# A nanobody against an archaeal Roadblock/LAMTOR2 protein

Our target was a Roadblock/LAMTOR2 domain-containing protein from Archaea.

Target sequence: MTLVEMVRALRDATKAEAAAVINRDGAVVAADLPPSVSQETFSIMCAAILGAGMTASTELRHAAPHRVVLESEDATVLILEVGRRAMLVLVVPPERHSAELDAIVARFVQAAARELD

Starting nanobody, numbered sequentially along the chain: EVQLQASGGGFVQPGGSLRLSCAASGYSVDGLSVGWFRQAPGKEREFVSAILAFTDDDTYYADSVKGRFTISRDNSKNTVYLQMNSLRAEDTATYYCAPVRIRGGRVVPSSLSYWGQGTQVTVSS

Predicted complex (target, then binder):
């Protein structure tokens, strides 16, 4: 399986502090995270966040979101769908969230979706 | 398992040009960060150039080759190229390509790297 290597390559290309692909149920498929991060807690919470975003959008009679963005003073967390059953979580400094980073992420999401399905 | 095969070496006069190829099998080269390294007889292997995954523009060059060498990726051929212009005698070496990571701002071979045979470049009159 090349997905772990792809996640590591994504982290390098985006200069992210953390990158992971997780299933909708919160199970980790591939991760490159700082040692201090609990994979189980982090992955379950990210999956819950995407699920809540889907529910909120559906209540407003809109399509499910393709992504959720958490912005804080020192980090931006991107949570994006990958294929039908997974998501990418990427953590970067706020100043790195740019059109250029979005293009890199889009190429990753397309490639990762093929590996999962 | 990832395999990268370097080719395209040869003999060339100083000031000449040569293009090396690093063909990938088993993986899409778009999702690989690939580096070129070289080793002259009696010297340690040294970094030459790298291109990161998922981009065409995120490239790295050793100071000794900046402005003369250009790294690129062609996804349709699943190949990374190293275009070497204005070649000098000190560029003579065996050239290798390998997957790389960024560690502490430096380009290093991946822990899963496999060096292979390399391709000889000889710059001589």
């Amino acid at each position: 399986m090349t997905l772990v290597e792809m996640v590591r390559a994504l982290r390098d290309a985006t200069k992210a502090e953390a990158a992971a692909v997780i299933n909708r149920d919160g199970a980790v498929v591939a991760a490159d995270l700082p040692p201090s991060v609990s994979q189980e807690t982090f992955s379950i919470m990210c999956a819950a966040i995407l699920g809540a975003g889907m529910t909120a959008s559906t209540e407003l009679r809109h399509a499910a979101p393709h992504r959720v963005v958490l912005e804080s003073e020192d980090a931006t967390v991107l949570i994006l769908e990958v294929g039908r059953r997974a998501m990418l979580v990427l953590v970067v400094p706020p100043e790195r969230h740019s059109a250029e980073l979005d293009a890199i992420v889009a190429r990753f999401v397309q490639a990762a979706a093929r590996e999962l399905d | 398992e990832v395999q990268l095969q370097a080719s395209g070496g040869g003999f060339v006069q100083p000031g000449g040009s040569l293009r090396l190829s690093c063909a990938a099998s088993g993986y899409s080269v778009d999702g690989l960060s690939v580096g070129w390294f070289r080793q002259a007889p009696g010297k340690e292997r040294e970094f030459v150039s790298a291109i990161l995954a998922f981009t065409d523009d995120d490239t790295y060059y050793a100071d000794s080759v900046k402005g003369r060498f250009t790294i690129s990726r062609d996804n349709s051929k699943n190949t990374v190229y190293l275009q070497m212009n204005s070649l000098r005698a000190e560029d003579t070496a065996t050239y290798y390509c390998a997957p790389v990571r960024i560690r502490g701002g430096r380009v290093v071979p991946s822990s899963l790297s496999y060096w292979g045979q390399g391709t000889q470049v000889t710059v001589s009159s």

All structures and binding effects here are computed predictions that experiments would have to confirm.

## Around the nanobody's CDR2

We began with three mutations in the nanobody: serine 33 to tyrosine, aspartate 58 to glutamine and leucine 112 to histidine. The old residues only grazed the target: Ser33 at Ala9, Asp58 at Ala13 and Lys15, and Leu112 at Glu5. The prediction was much weaker binding than for the start, our working design. No reliable pose emerged, and we could not single out a cause.

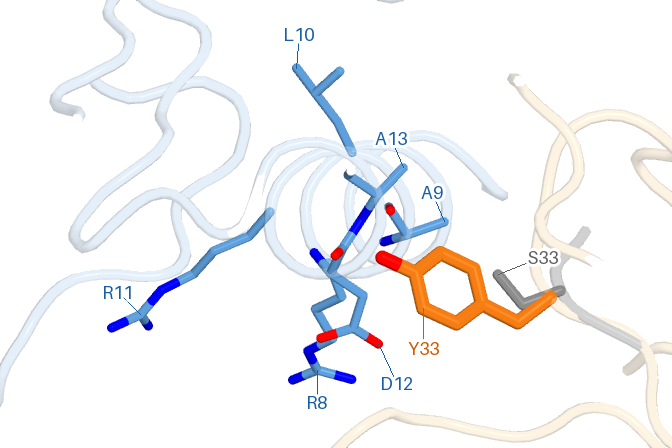
Serine 33 to tyrosine, overlaid on the earlier pose near target Arg8 to Ala13, with the old side chain gray, the new one orange and target residues blue. Each close-up shows one of several predicted models, with close polar atoms joined by dashes; only those that persist from model to model count as bonds in the text.

Trial 2 changed aspartate 56 to asparagine, where the aspartate formed a salt bridge with the target's Arg107. Carrying this mutation, the nanobody was predicted to bind far worse than the working design. Its placement became uncertain. Asparagine has nearly the same shape but no charge, so the charge probably mattered.

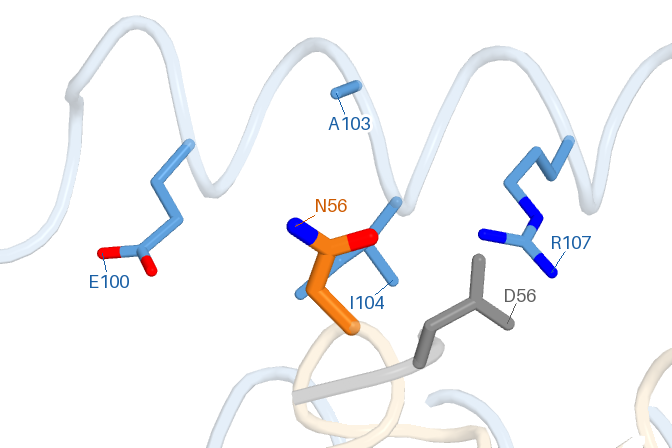
Aspartate 56 to asparagine, overlaid on the earlier pose beside target Glu100, Ile104 and Arg107.

Trial 3 altered the same salt-bridging residue, aspartate 56 to glutamine. Relative to the working design, this greatly weakened the predicted association. Again there was no trustworthy pose, suggesting that a longer neutral amide could not replace the carboxylate either.

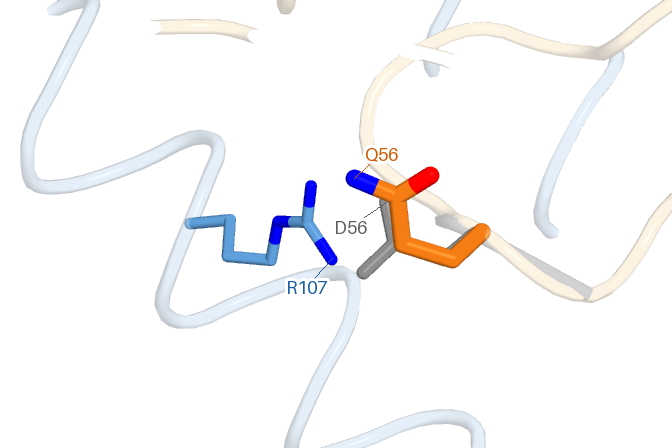
Aspartate 56 to glutamine, overlaid on the earlier pose beside target Arg107.

Next door, trial 4 took threonine 55 to proline. The threonine brushed the target's Ile104 and Arg107. The computed verdict was a large loss against the working design, with no dependable pose. Such light contacts hardly explained it, but threonine may have supported a loop shape that proline could not.

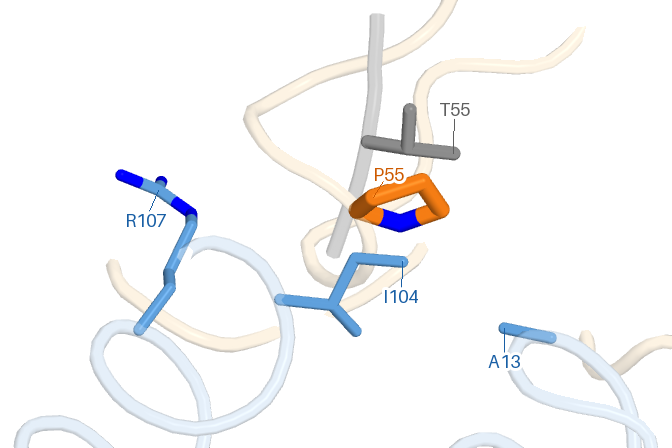
Threonine 55 to proline, near target Ala13, Ile104 and Arg107.

Trial 5 turned phenylalanine 54 to glutamate. The ring had rested against the target's Ala9, Leu10, Arg107 and Phe108. With glutamate, predicted binding fell far below the working design's, and the complex was poorly defined. Even with an arginine nearby, this mostly hydrophobic patch probably suited a ring better than a charge.

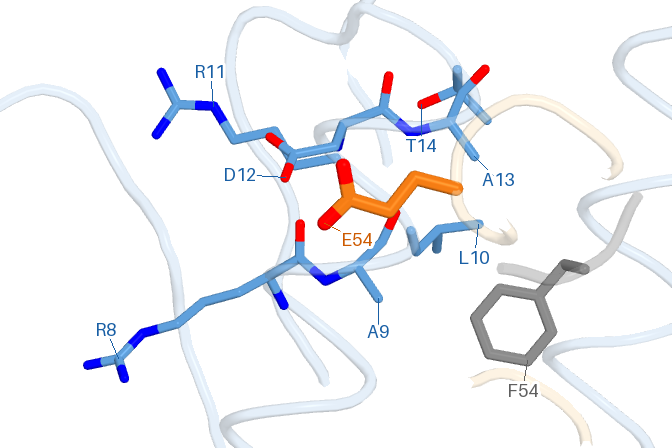
Phenylalanine 54 to glutamate, overlaid on the earlier pose along target Arg8 to Thr14.

## CDR1 and the neighboring loops

Trial 6 combined glycine 31 to tyrosine, leucine 32 to valine and isoleucine 102 to valine. Gly31 skimmed the target's Ala9, Leu32 had no lasting contact, and Ile102 lay against the target's Asp12, hydrogen-bonding to it through the backbone. Together they left the predicted association about level, so the working design stayed.

Tyr31 now met the target's Met6 and Ala111, and Val32 met its Met1. Val102 kept both interactions with Asp12, and the nanobody's Arg101 added packing there. More contact did not mean better predicted binding.

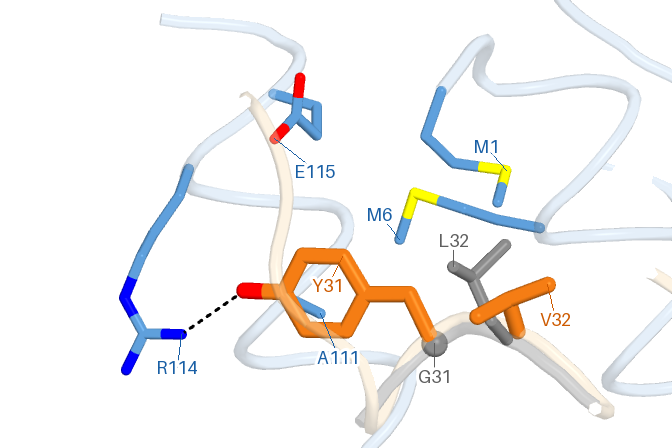
Glycine 31 to tyrosine and leucine 32 to valine, near target Met1, Met6 and Ala111.

Trial 7 brought aspartate 30 to histidine, glycine 31 to alanine and isoleucine 102 to arginine. Asp30 had its own salt bridge to the target's Arg107, while Gly31 grazed target Ala9 and Ile102 held target Asp12. The prediction came out far below the working design, without a credible pose. Losing the salt bridge was a plausible cause, though no mutation was tested separately.

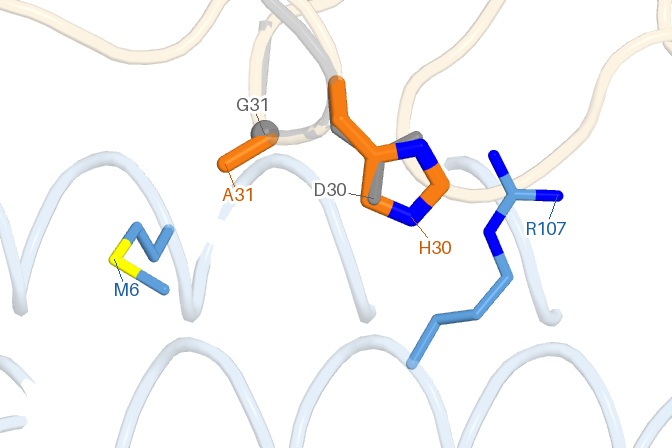
Aspartate 30 to histidine and glycine 31 to alanine, overlaid on the earlier pose near target Met6 and Arg107.

Trial 8 changed threonine 55 to asparagine, revisiting that light touch on the target's Ile104 and Arg107. This nanobody was expected to bind worse than the working design, though the drop was smaller than with proline. Its pose was also uncertain. Both results would fit a loop that relied on threonine's compact, branched shape.

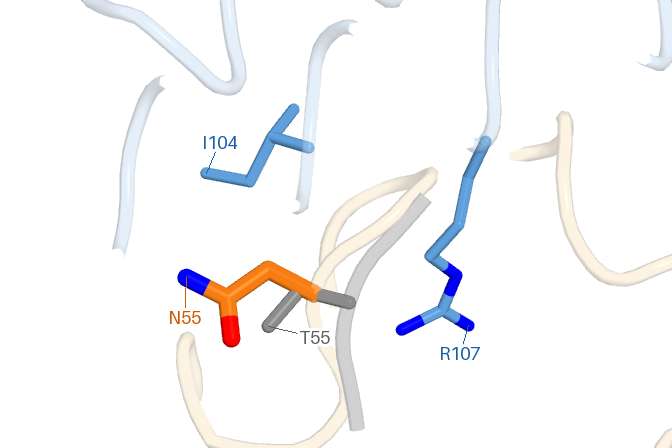
Threonine 55 to asparagine, beside target Ile104 and Arg107.

Trial 9 was tyrosine 27 to histidine, at a position with no persistent target contact. Relative to the working design, the computed association was essentially unaltered, and we kept tyrosine. The histidine lay against the target's Met1 and hydrogen-bonded to its backbone, but a chain end is often mobile and may have offered little grip.

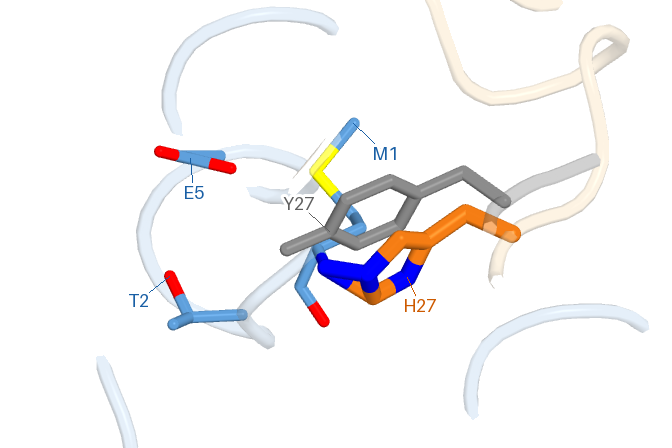
Tyrosine 27 to histidine, near target Met1, Thr2 and Glu5.

Trial 10 tested leucine 32 to valine alone, replacing a residue that had no stable contact with the target. The prediction was improved binding, and this became the working design.

The valine made no regular contact either, but the nanobody's Arg101 gained packing on target Asp12. Perhaps the smaller side chain let the loops settle differently. Notice that trial 6 had included this mutation with no net gain, so its companions there may have masked the benefit.

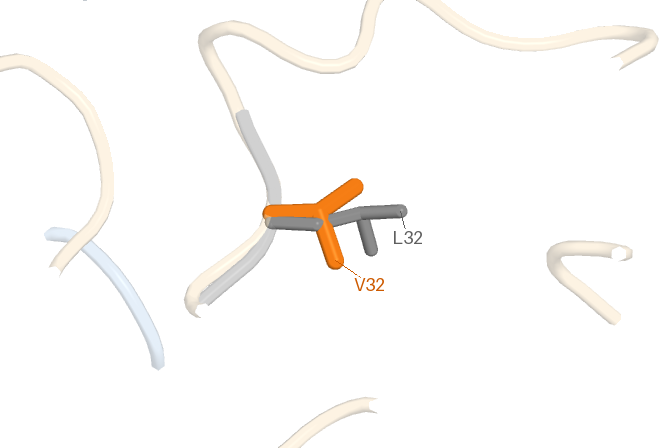
Leucine 32 to valine, with no target residue close enough to be drawn.

Trial 11 added valine 29 to isoleucine, aspartate 58 to valine and leucine 112 to tyrosine. In the working design, Val29 and Leu112 had no consistent target contact, and Asp58 just reached the target's Ala13 and Lys15. Carrying all three, the nanobody improved in predicted binding and became the working design.

Ile29 and Tyr112 still lacked lasting contacts, and Val58 only brushed Ala13. The nanobody actually lost packing of Tyr27 on target Met6 and of Arg101 on target Asp12. The contacts did not explain this gain.

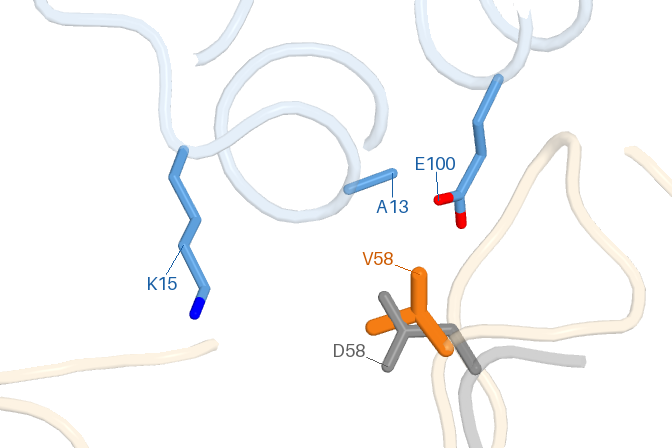
Aspartate 58 to valine, near target Ala13, Lys15 and Glu100.

## The hydrophobic patch and its rim

Trial 12 changed phenylalanine 54 to tyrosine. By now the ring touched the target's Met6 as well as Ala9, Leu10, Arg107 and Phe108. Relative to the working design, the predicted association weakened sharply, and no convincing pose remained. Tyrosine adds only a hydroxyl, so the site probably lacked room or a polar partner for it.

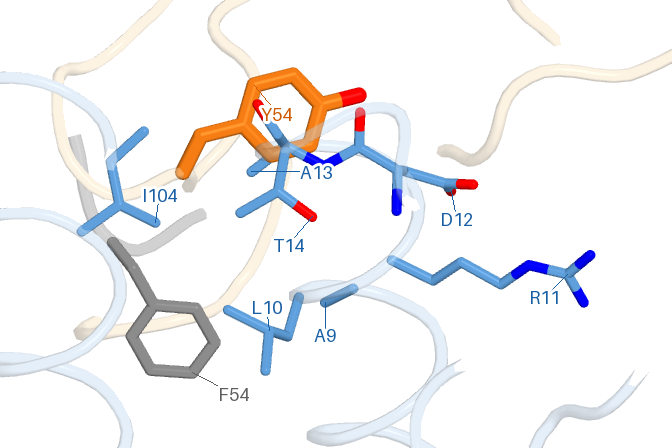
Phenylalanine 54 to tyrosine, overlaid on the earlier pose near target Ala9 to Thr14 and Ile104.

Trial 13 took phenylalanine 54 to glycine, removing the ring from that same patch. The computed result was far worse than the working design, with the binding position unresolved. Presumably the patch needed filling, and glycine offered nothing to fill it.

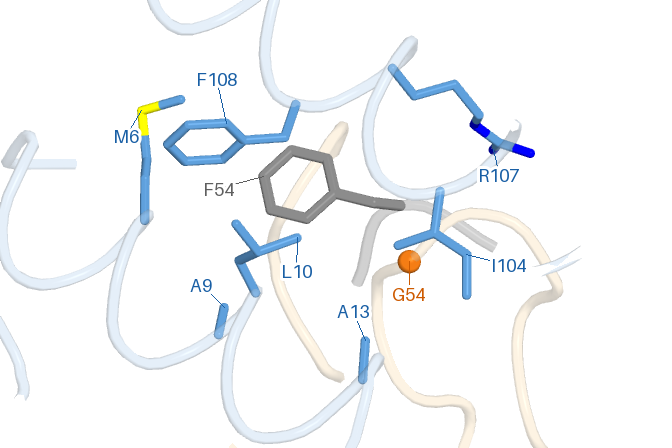
Phenylalanine 54 to glycine, overlaid on the earlier pose among target Met6, Ala9, Leu10, Arg107 and Phe108.

Trial 14 joined glycine 31 to asparagine, alanine 53 to serine and phenylalanine 54 to tyrosine. On the target, Gly31 grazed Met1 and Ala9, Ala53 grazed Ala9 and Ala13, and Phe54 filled the patch. With these, the nanobody was predicted to bind much more weakly than the working design and had no reliable pose. Tyr54 alone had done as much, so we learned little about the other two.

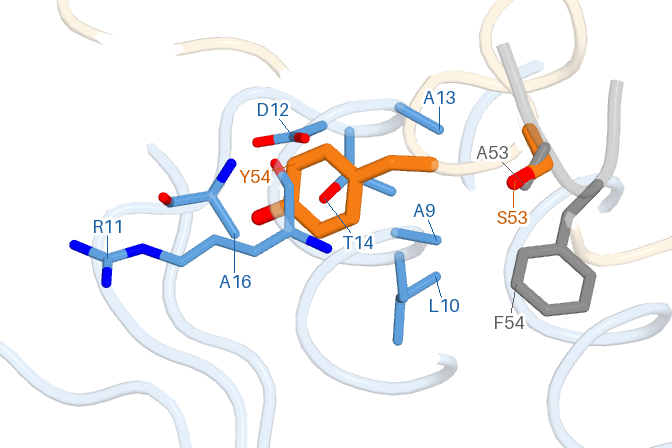
Phenylalanine 54 to tyrosine and alanine 53 to serine, overlaid on the earlier pose near target Ala9 to Thr14.

Trial 15 made leucine 52 to asparagine, phenylalanine 54 to tryptophan and aspartate 56 to glycine. These residues had supplied packing on target Ala13, the ring in the patch and a salt bridge to target Arg107. Against the working design, the predicted association dropped steeply. The pose was uncertain, and with three contacts disturbed together, we could not apportion the loss.

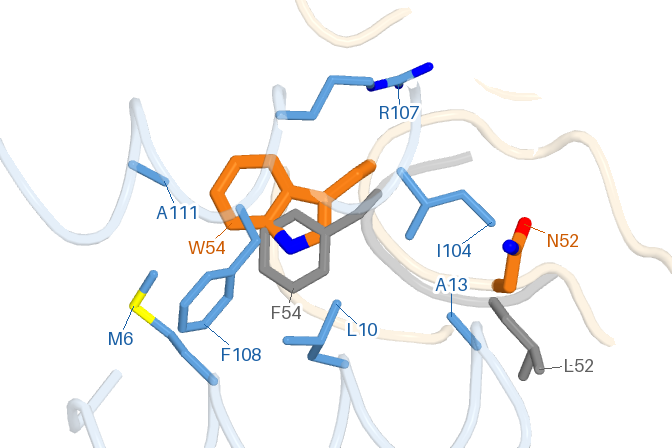
Phenylalanine 54 to tryptophan and leucine 52 to asparagine, overlaid on the earlier pose near target Leu10, Ala13, Arg107 and Phe108.

Trial 16 combined glycine 31 to aspartate, aspartate 57 to threonine and isoleucine 102 to valine. Gly31 lightly touched target Met1 and Ala9, Asp57 had no steady partner, and Ile102 had its packing and backbone hydrogen bond with target Asp12. The prediction was stronger binding than the working design, and all three were kept.

Asp31 now rested on the target's Met6, Thr57 hydrogen-bonded to its Glu100, and Val102 preserved the hold on Asp12. The nanobody's Leu52 also gained packing on Asp12, and its Tyr112 on target Met1 and Glu5. Replacing an acid near Glu100 with a hydrogen-bond donor may have helped, but no trial isolated that.

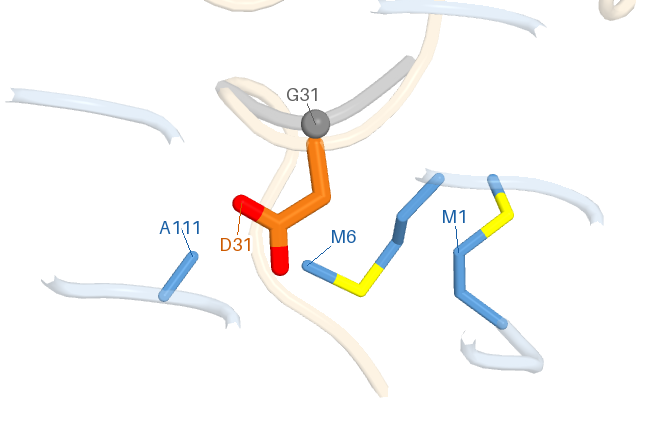
Glycine 31 to aspartate, near target Met1, Met6 and Ala111.

## The whole interface

That gave us the best design, with a confidently modelled interface and far better predicted binding than the start. It carried Ile29, Asp31, Val32, Thr57, Val58, Val102 and Tyr112.

Final sequence: EVQLQASGGGFVQPGGSLRLSCAASGYSIDDVSVGWFRQAPGKEREFVSAILAFTDTVTYYADSVKGRFTISRDNSKNTVYLQMNSLRAEDTATYYCAPVRVRGGRVVPSSYSYWGQGTQVTVSS

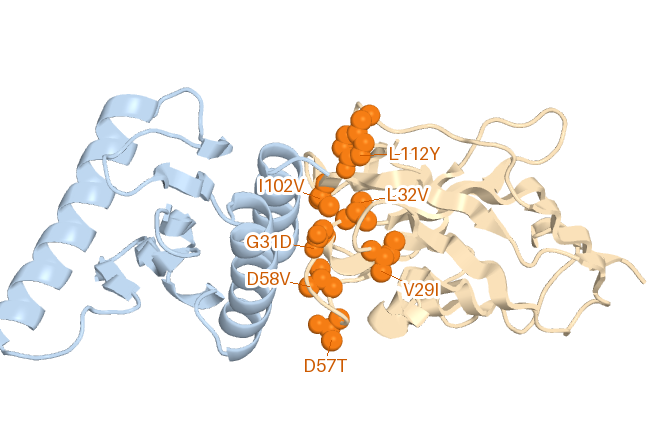
The final complex, target pale blue and nanobody pale orange, with side chains that differ from the start as orange spheres.

So what did this target want? The predictions favored phenylalanine at nanobody position 54, against the target's Met6, Ala9, Leu10, Ile104, Arg107 and Phe108, with a backbone hydrogen bond to Arg107. They favored aspartates at 30 and 56 to pair with that arginine, the evidence being clearest for 56, and threonine at 55 against Ile104.

Around the target's Asp12, the favored design placed hydrophobic Leu52 and Val102, plus Arg101, which formed salt bridges with target Asp12 and Asp32. Arg101 sat near the target's like-charged Arg8, as the nanobody's Arg73 did near Arg107, but neither was varied.

At the nanobody's rim, the predictions favored valine at 32 on its own merits. Thr57 facing target Glu100, Asp31 on Met6 and Tyr112 on Met1 and Glu5 were supported only in combinations. The changes to avoid, on these predictions, were removing or adding polarity to the ring at 54, neutralizing 56, and putting proline or asparagine at 55.